Minibinder substitutions against a Nostocaceae DNA polymerase

The target is a DNA-directed DNA polymerase from Nostocaceae, possibly just one domain of it.

Target sequence: MQIANCYVQANRVRKSIGAETSFAQDLSDVGQMLQELEQITKIVEQRLDQHETRGRTLTLKVKFSDYHQITRSKTMLAPISELSTIFEIAKALFESIDLENRSIRLLGISLSNLDNAKQTQAIQLPLFQNGNIIF

Starting binder sequence: EEYEVVTFEDEVTVKKGDVVELEKDGYKLITTFDEDDNDDLFPSNKLYDKDGNKVEAIQLGEPDYYKYADDGDIYYKVKMKNTFYVPIPQ

Folding the sequences together gives this model.
Amino acid sequence: MQIANCYVQANRVRKSIGAETSFAQDLSDVGQMLQELEQITKIVEQRLDQHETRGRTLTLKVKFSDYHQITRSKTMLAPISELSTIFEIAKALFESIDLENRSIRLLGISLSNLDNAKQTQAIQLPLFQNGNIIF
Amino acid sequence: EEYEVVTFEDEVTVKKGDVVELEKDGYKLITTFDEDDNDDLFPSNKLYDKDGNKVEAIQLGEPDYYKYADDGDIYYKVKMKNTFYVPIPQ
Repeated sequence: MQIANCYVQANRVRKSIGAETSFAQDLSDVGQMLQELEQITKIVEQRLDQHETRGRTLTLKVKFSDYHQITRSKTMLAPISELSTIFEIAKALFESIDLENRSIRLLGISLSNLDNAKQTQAIQLPLFQNGNIIF
Repeated sequence: EEYEVVTFEDEVTVKKGDVVELEKDGYKLITTFDEDDNDDLFPSNKLYDKDGNKVEAIQLGEPDYYKYADDGDIYYKVKMKNTFYVPIPQ
């Protein structure tokens, strides 16, 4: 039994919580883009709630049909988790991008620099390694 | 609130796991280029002052990049701009 086997997933600290949507047909209407951003924000807020955490960095991701990707991020001095706050910042970041009349293929947001509320990964991993069970 | 503003700009070609270090105005910026769960580039920044202490600041990150493959390896050509607003002590 490997030591790594017992604790690989439990040793990992969650670095970010996010959501993204790829569109079956690229979006060209900014109103639709903002509606999708709002839906993605709701998903992220629900996942923050589920993990009882907050983040200090919000990152917006936009992909175009080629391999070009744009990200815009803002790091705050205090962590955030409220839906209206996350969406307000995400919308401001989105509005800061000059899309140059291009359509987008993917839109996403994530929270990182998560609060030190201690994901129990460290607590979940006593290393038991003994040669017997360990391996 | 009053802030010292420091902006780092660079153009680099990187692979997953690369680390880039820049120094400006007595600050050191260390950027680690990793990938998110969807295999997209996800840069992470750490800012340090002249004494080596980690600095907490408001940050705006504006990377623009292209992902490409060459001989089986994945590369990112990145034009990065990171602006830090460092609080000035009262």

All structures and binding outcomes here are computed predictions, not measurements.

The binder mutant F42V+Q59F is predicted to bind much worse than the starting design. V42 gives up a faint contact with target T59, S110 and S112. F59 keeps the backbone hydrogen bond to target T75 and adds packing there, but binder G61 loses a hydrogen bond to target S73. The starting design remains the incumbent.

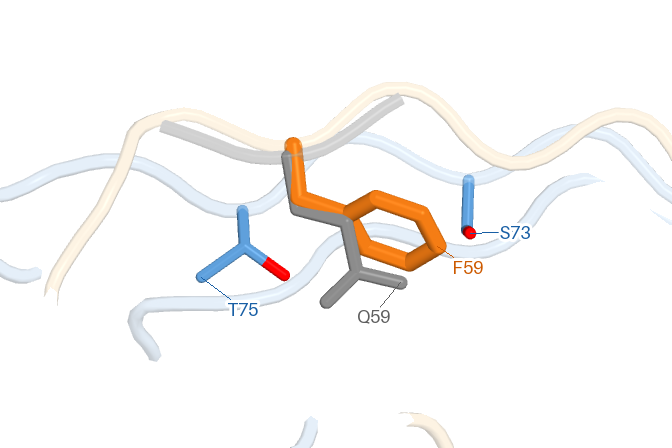
Q59F beside target S73 and T75, with the old side chain gray, the new one orange and target residues blue. Throughout, dashed lines are the polar contacts of just the one model drawn; a bond that most other predictions lack is treated as absent in the text.

E1M+Q59H+K67M outperforms the incumbent in silico and replaces it. Binder residue 1 stays off the target, and H59 preserves the backbone bond to target T75. Where K67 only grazed target Y67, M67 lies against it and pairs with its backbone. This extension of the strand pairing plausibly outweighs binder D40's lost packing with target K61, though no substitution is isolated.

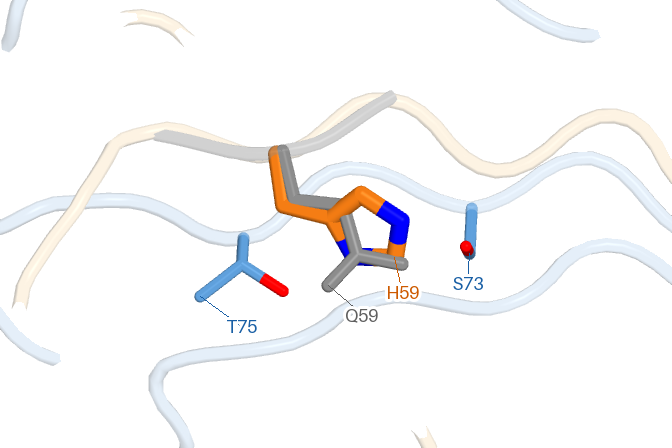
Q59H near target S73 and T75, with the old binder overlaid on the new pose.

With Y3F+I58L+Y66F, the modelled interface deteriorates sharply, and the binder cannot be placed reliably. In the incumbent, Y3 brushes target L77, I58 rests against it, and Y66 meets target Y67 and H68. The substitutions only remove hydroxyls and shift a branch point, so these contacts do not explain so large a loss.

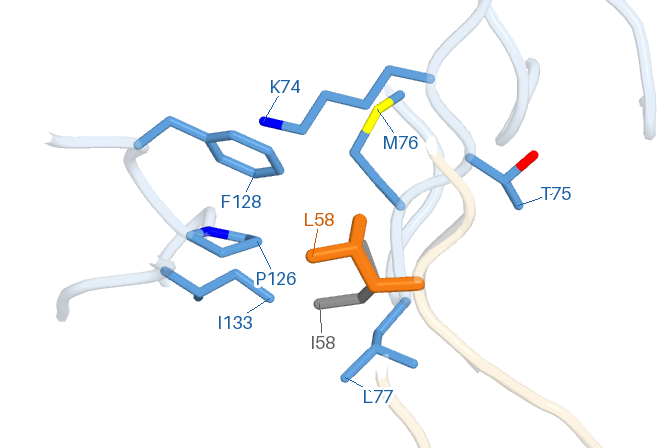
I58L overlaid on the earlier pose, near target K74, T75, M76 and L77.

L60T+G61A+D64L is computed to be strongly unfavorable and yields no trustworthy complex. All three sit in the binder's fifth strand, where L60 contacts target K74, G61 bonds to target S73, and D64 touches target I70 and hydrogen-bonds to H68. Leucine cannot supply that side-chain bond, which is one possible cause.

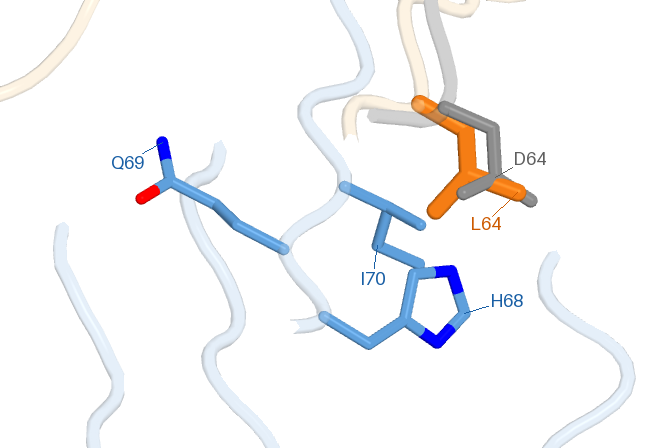
D64L overlaid on the earlier pose, with target H68, Q69 and I70.

I58N+D64M underperforms badly in silico. The polar N58 leaves target L77 for F135, while M64 keeps target I70 but loses H68. Binder F42 and L60 also separate from target T59 and K74. Removing a hydrophobic contact and a hydrogen bond along the same strand may loosen its seating.

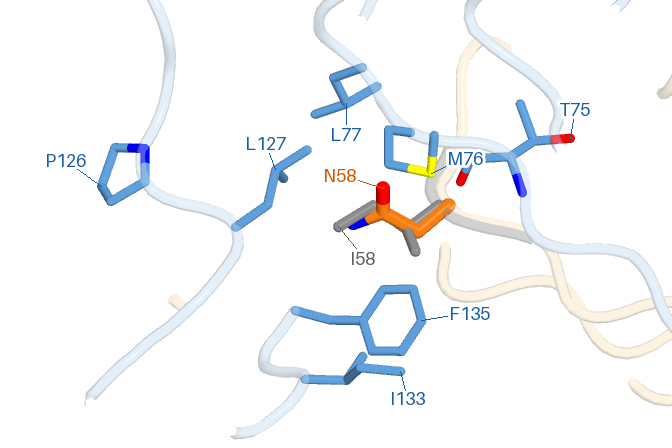
I58N among target residues including T75, L77 and F135.

E62K+Y66W is predicted to bind far worse, with its placement left uncertain. Binder E62 lay against target R72, so lysine would bring like charges together. Tryptophan may also be a poor fit where Y66 met target Y67 and H68.

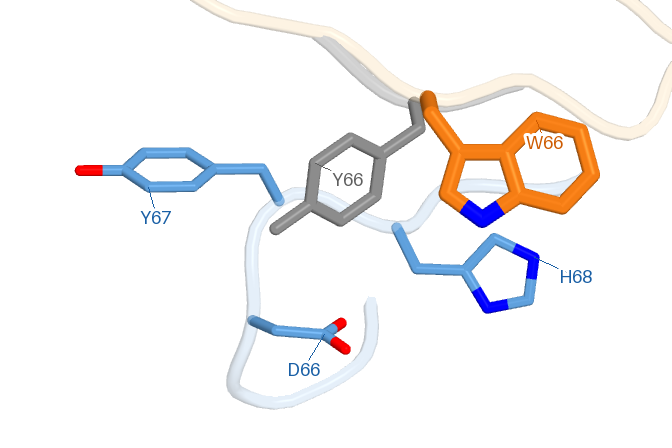
Y66W overlaid on the earlier pose, beside target D66, Y67 and H68.

The modelled interface deteriorates with L41R+L60F. Binder residue 41, in the fourth strand, trades a glancing contact with target Q69 for packing against S112, and F60 still meets target K74. The likelier cost lies nearby, where binder D36 loses its salt bridge to target K61 and N38 its hydrogen bond to target E20.

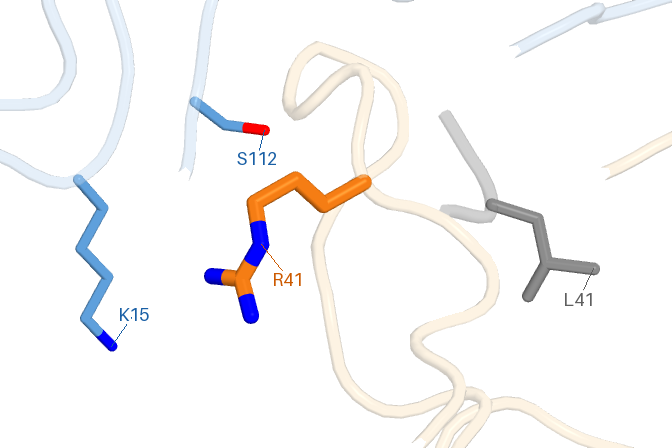
L41R near target K15 and S112, with the old binder overlaid on the new pose.

D40T+H59S underperforms the incumbent in silico. Threonine touches target K61 and removes an acid from beside target E20, but forfeits D40's salt bridges to K61 and K63. S59 keeps its backbone pairing with target T75 and adds a hydrogen bond to it. The lost charge pairing appears to outweigh these gains.

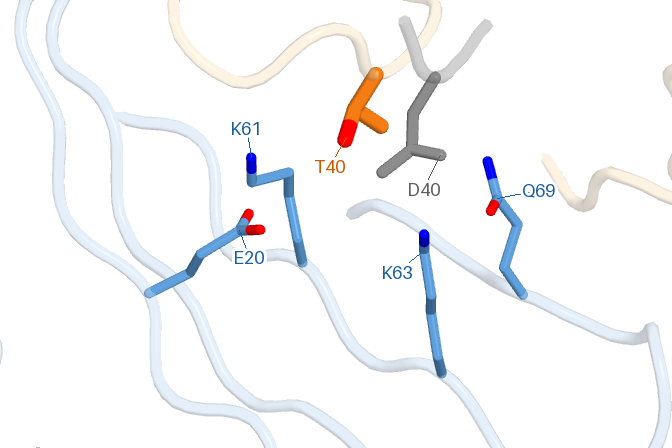
D40T with target E20, K61, K63 and Q69.

H59Y+G61A is computed to be highly unfavorable, and no dependable binding mode emerges. The original residues pair with the backbone of target T75 and S73. The new side chains could in principle preserve such bonds, so the contacts leave the cause open.

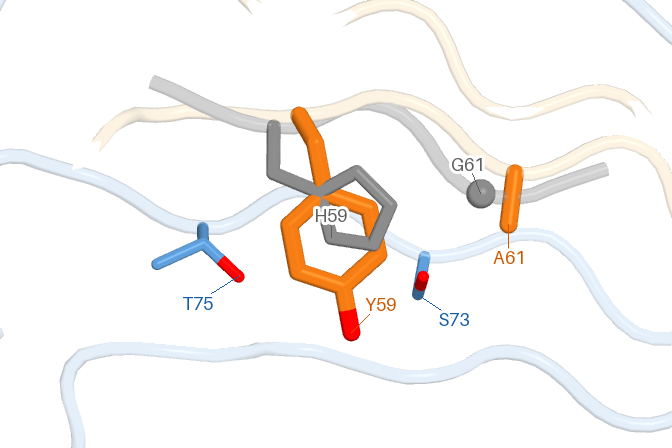
H59Y and G61A overlaid on the earlier pose, opposite target S73 and T75.

For A57F+L60D+Y66L, predicted binding is much worse and the complex is poorly defined. Binder loop residue A57, which skimmed target T75 and L77, becomes bulky, and the ring that met target Y67 and H68 is removed. Aspartate at 60 might seem suited to target K74, but it replaces a leucine that probably packed along the lysine's nonpolar stem, and it favors strands less.

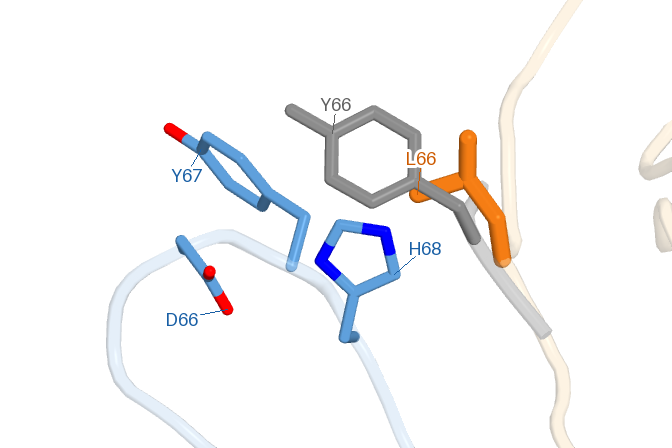
Y66L beside target D66, Y67 and H68.

The modelled interface improves with L60I+P63L, which becomes the incumbent. I60 retains the contact with target K74. L63 keeps the backbone bonds to target T71 and R72, though not proline's packing against T71. Binder D64 now forms a salt bridge with target R72, while M67 releases target Y67 and G61 loses one bond to target S73. The contacts show no clear net gain, but a beta-branched isoleucine and the removal of a proline may make a more regular strand.

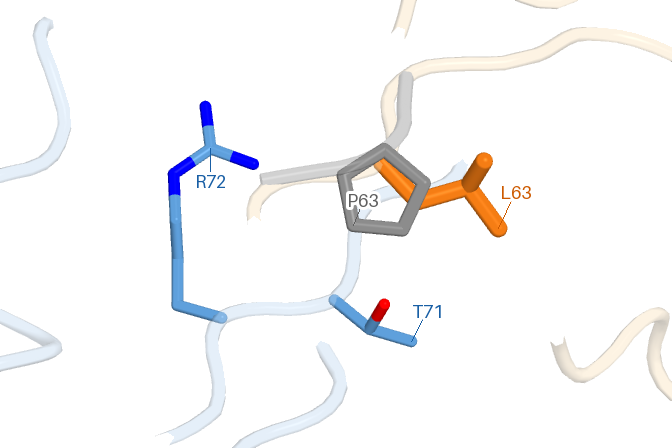
P63L with target T71 and R72.

A57W+D64L is predicted to bind far worse than this incumbent. The binder docks differently: W57 lies against target E20, S22 and L106, and L64 against target V13 and K15. Residue 64 thus abandons target I70 and the salt bridge to R72. The new contacts reflect the relocation and add nothing to the original site.

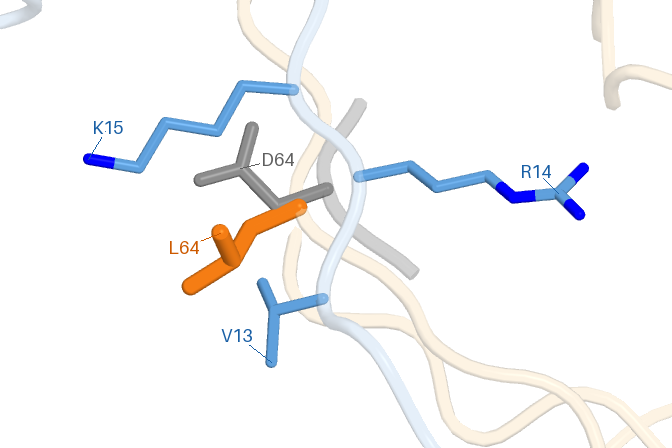
D64L near target V13, R14 and K15, with the old binder overlaid on the new pose.

In silico, E62R+Y66A underperforms by a wide margin. R62 still lies against target R72, now positive against positive, and A66 scarcely reaches target H68, which the tyrosine contacted. Binder H59 gains packing with target T75, but D36 and N38 lose their polar links to target K61 and E20. Repulsion and lost aromatic surface could both contribute.

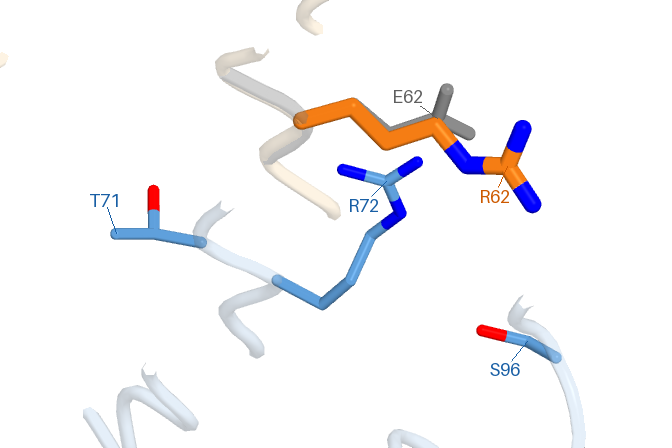
E62R near target T71, R72 and S96, with the old binder overlaid on the new pose.

D40N+L63K+Y65K makes the modelled interface deteriorate severely. N40 touches target K61 but has no charge to pair with it or with target K63. The lysine at binder 63 keeps the backbone bond to target T71 and loses the one to R72, while K65 retains only backbone pairing with target Q69. Binder M67 regains target Y67, but the D36 and N38 links break. Added positive charge probably suits this basic surface poorly.

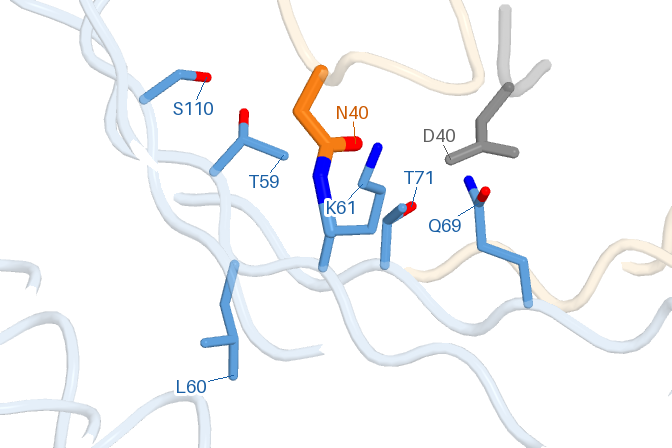
D40N near target T59, K61 and Q69, with the old binder overlaid on the new pose.

D40Q+F42M+L63F is computed to be unfavorable. Q40 contacts target K61 without the aspartate's salt bridges, M42 shifts from target T59 to T71, and F63 drops the backbone bond to target R72. Binder Y66 gains target Y67, but N38 leaves target E20. Again, neutralizing position 40 accompanies a loss.

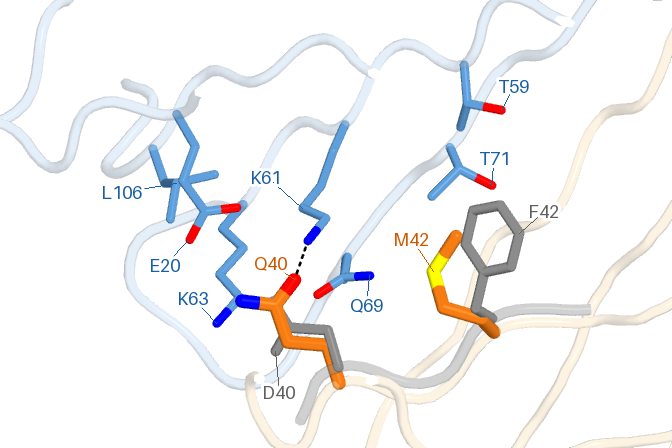
D40Q and F42M among target residues including T59, K61, K63 and T71.

Predicted binding is much worse for H59P+E62Q, and the binder moves to another pose. Proline has no amide hydrogen and suits strand pairing poorly, which may explain why residue 59 leaves target T75 and bonds to R56 instead. Q62 only grazes target R72, against which the glutamate rested.

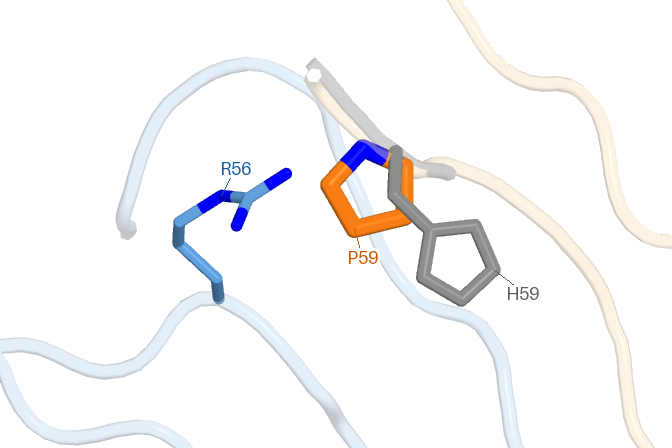
H59P near target R56, with the old binder overlaid on the new pose.

D40Q+A57Y+D64M strongly underperforms in silico. Q40 hydrogen-bonds to target E20 and K61, Y57 settles against target T75, and M64 covers target H68 and I70. However, the salt bridges from binder 40 and 64 vanish, as does that of D36. Neutral contacts seem a poor substitute for charge pairs here.

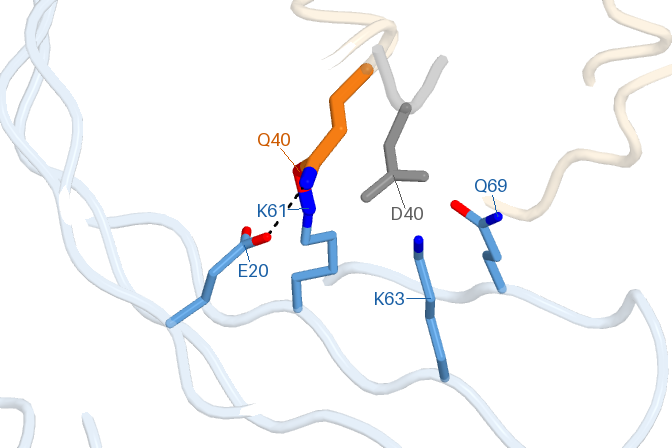
D40Q with target E20, K61, K63 and Q69.

G61R+L63E is predicted to bind worse. Both positions keep their backbone bonds to target S73, T71 and R72. R61 adds packing and a hydrogen bond with S73, and binder M67 touches target Y67 again, so the contacts do not account for the decline. Since arginine fits at 61, simple crowding is an unlikely explanation for the earlier G61A mutants.

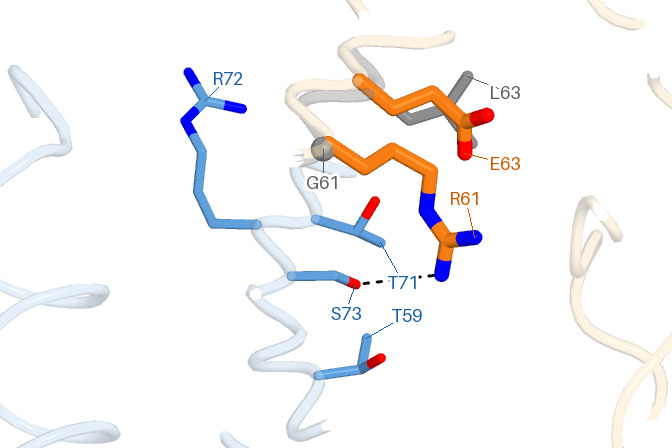
L63E and G61R with target T59, T71, R72 and S73.

With F42E+D64N+Y66D, the modelled interface deteriorates greatly and the pose changes. E42 loses target T59 and finds no stable partner. N64 merely touches target R72, while D66 leaves target H68 to take over the I70 contact and the R72 salt bridge. Moving the acid along the strand may have pulled it out of register.

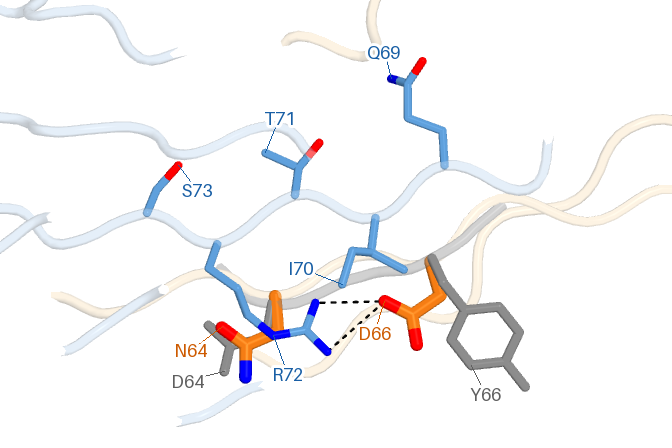
D64N and Y66D along target Q69 to S73, with the old binder overlaid on the new pose.

The best design overall carries E1M+Q59H+L60I+P63L+K67M. It is predicted to bind far better than the starting design, with a confidently modelled interface.

Final binder sequence: MEYEVVTFEDEVTVKKGDVVELEKDGYKLITTFDEDDNDDLFPSNKLYDKDGNKVEAIHIGELDYYMYADDGDIYYKVKMKNTFYVPIPQ

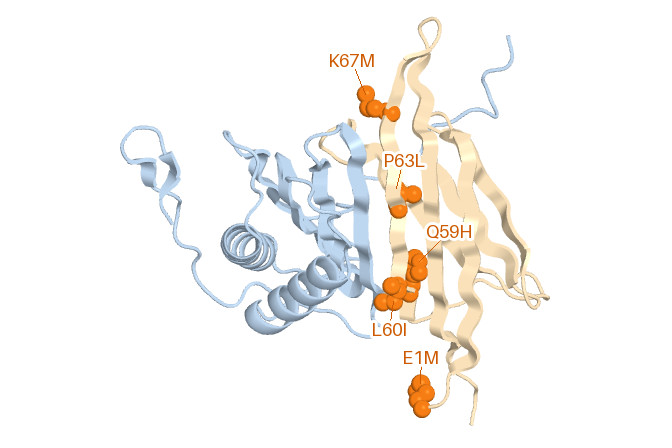
The final complex, with the target pale blue, the binder pale orange and side chains that differ from the start as orange spheres.

The predictions favor a binder that lays a strand alongside the target's, with binder 59, 61, 63 and 65 pairing through the backbone with target T75, S73, T71 and Q69. Histidine, glycine, leucine and tyrosine fill those positions in the best design. Nonpolar side chains are favored at I58 against target L77, I60 against target K74 and F42 against target T59, as are tyrosines at 65 and 66 against target Q69 and H68. Methionine at binder 67 arrived with a gain but makes no lasting contact.

The models also favor acids facing the target's basic residues: binder D36 and D40 at target K61, D40 also at K63, E56 at R56, and E62 and D64 at R72. Binder N38 supplies a hydrogen bond to target E20. The changes to avoid are neutralizing 40 or 64, placing a positive charge at 62, replacing Y66 and putting proline in the paired strand. Because every mutant combines substitutions, these preferences are inferred from patterns across mutants, and added contacts alone often fail to improve predicted binding.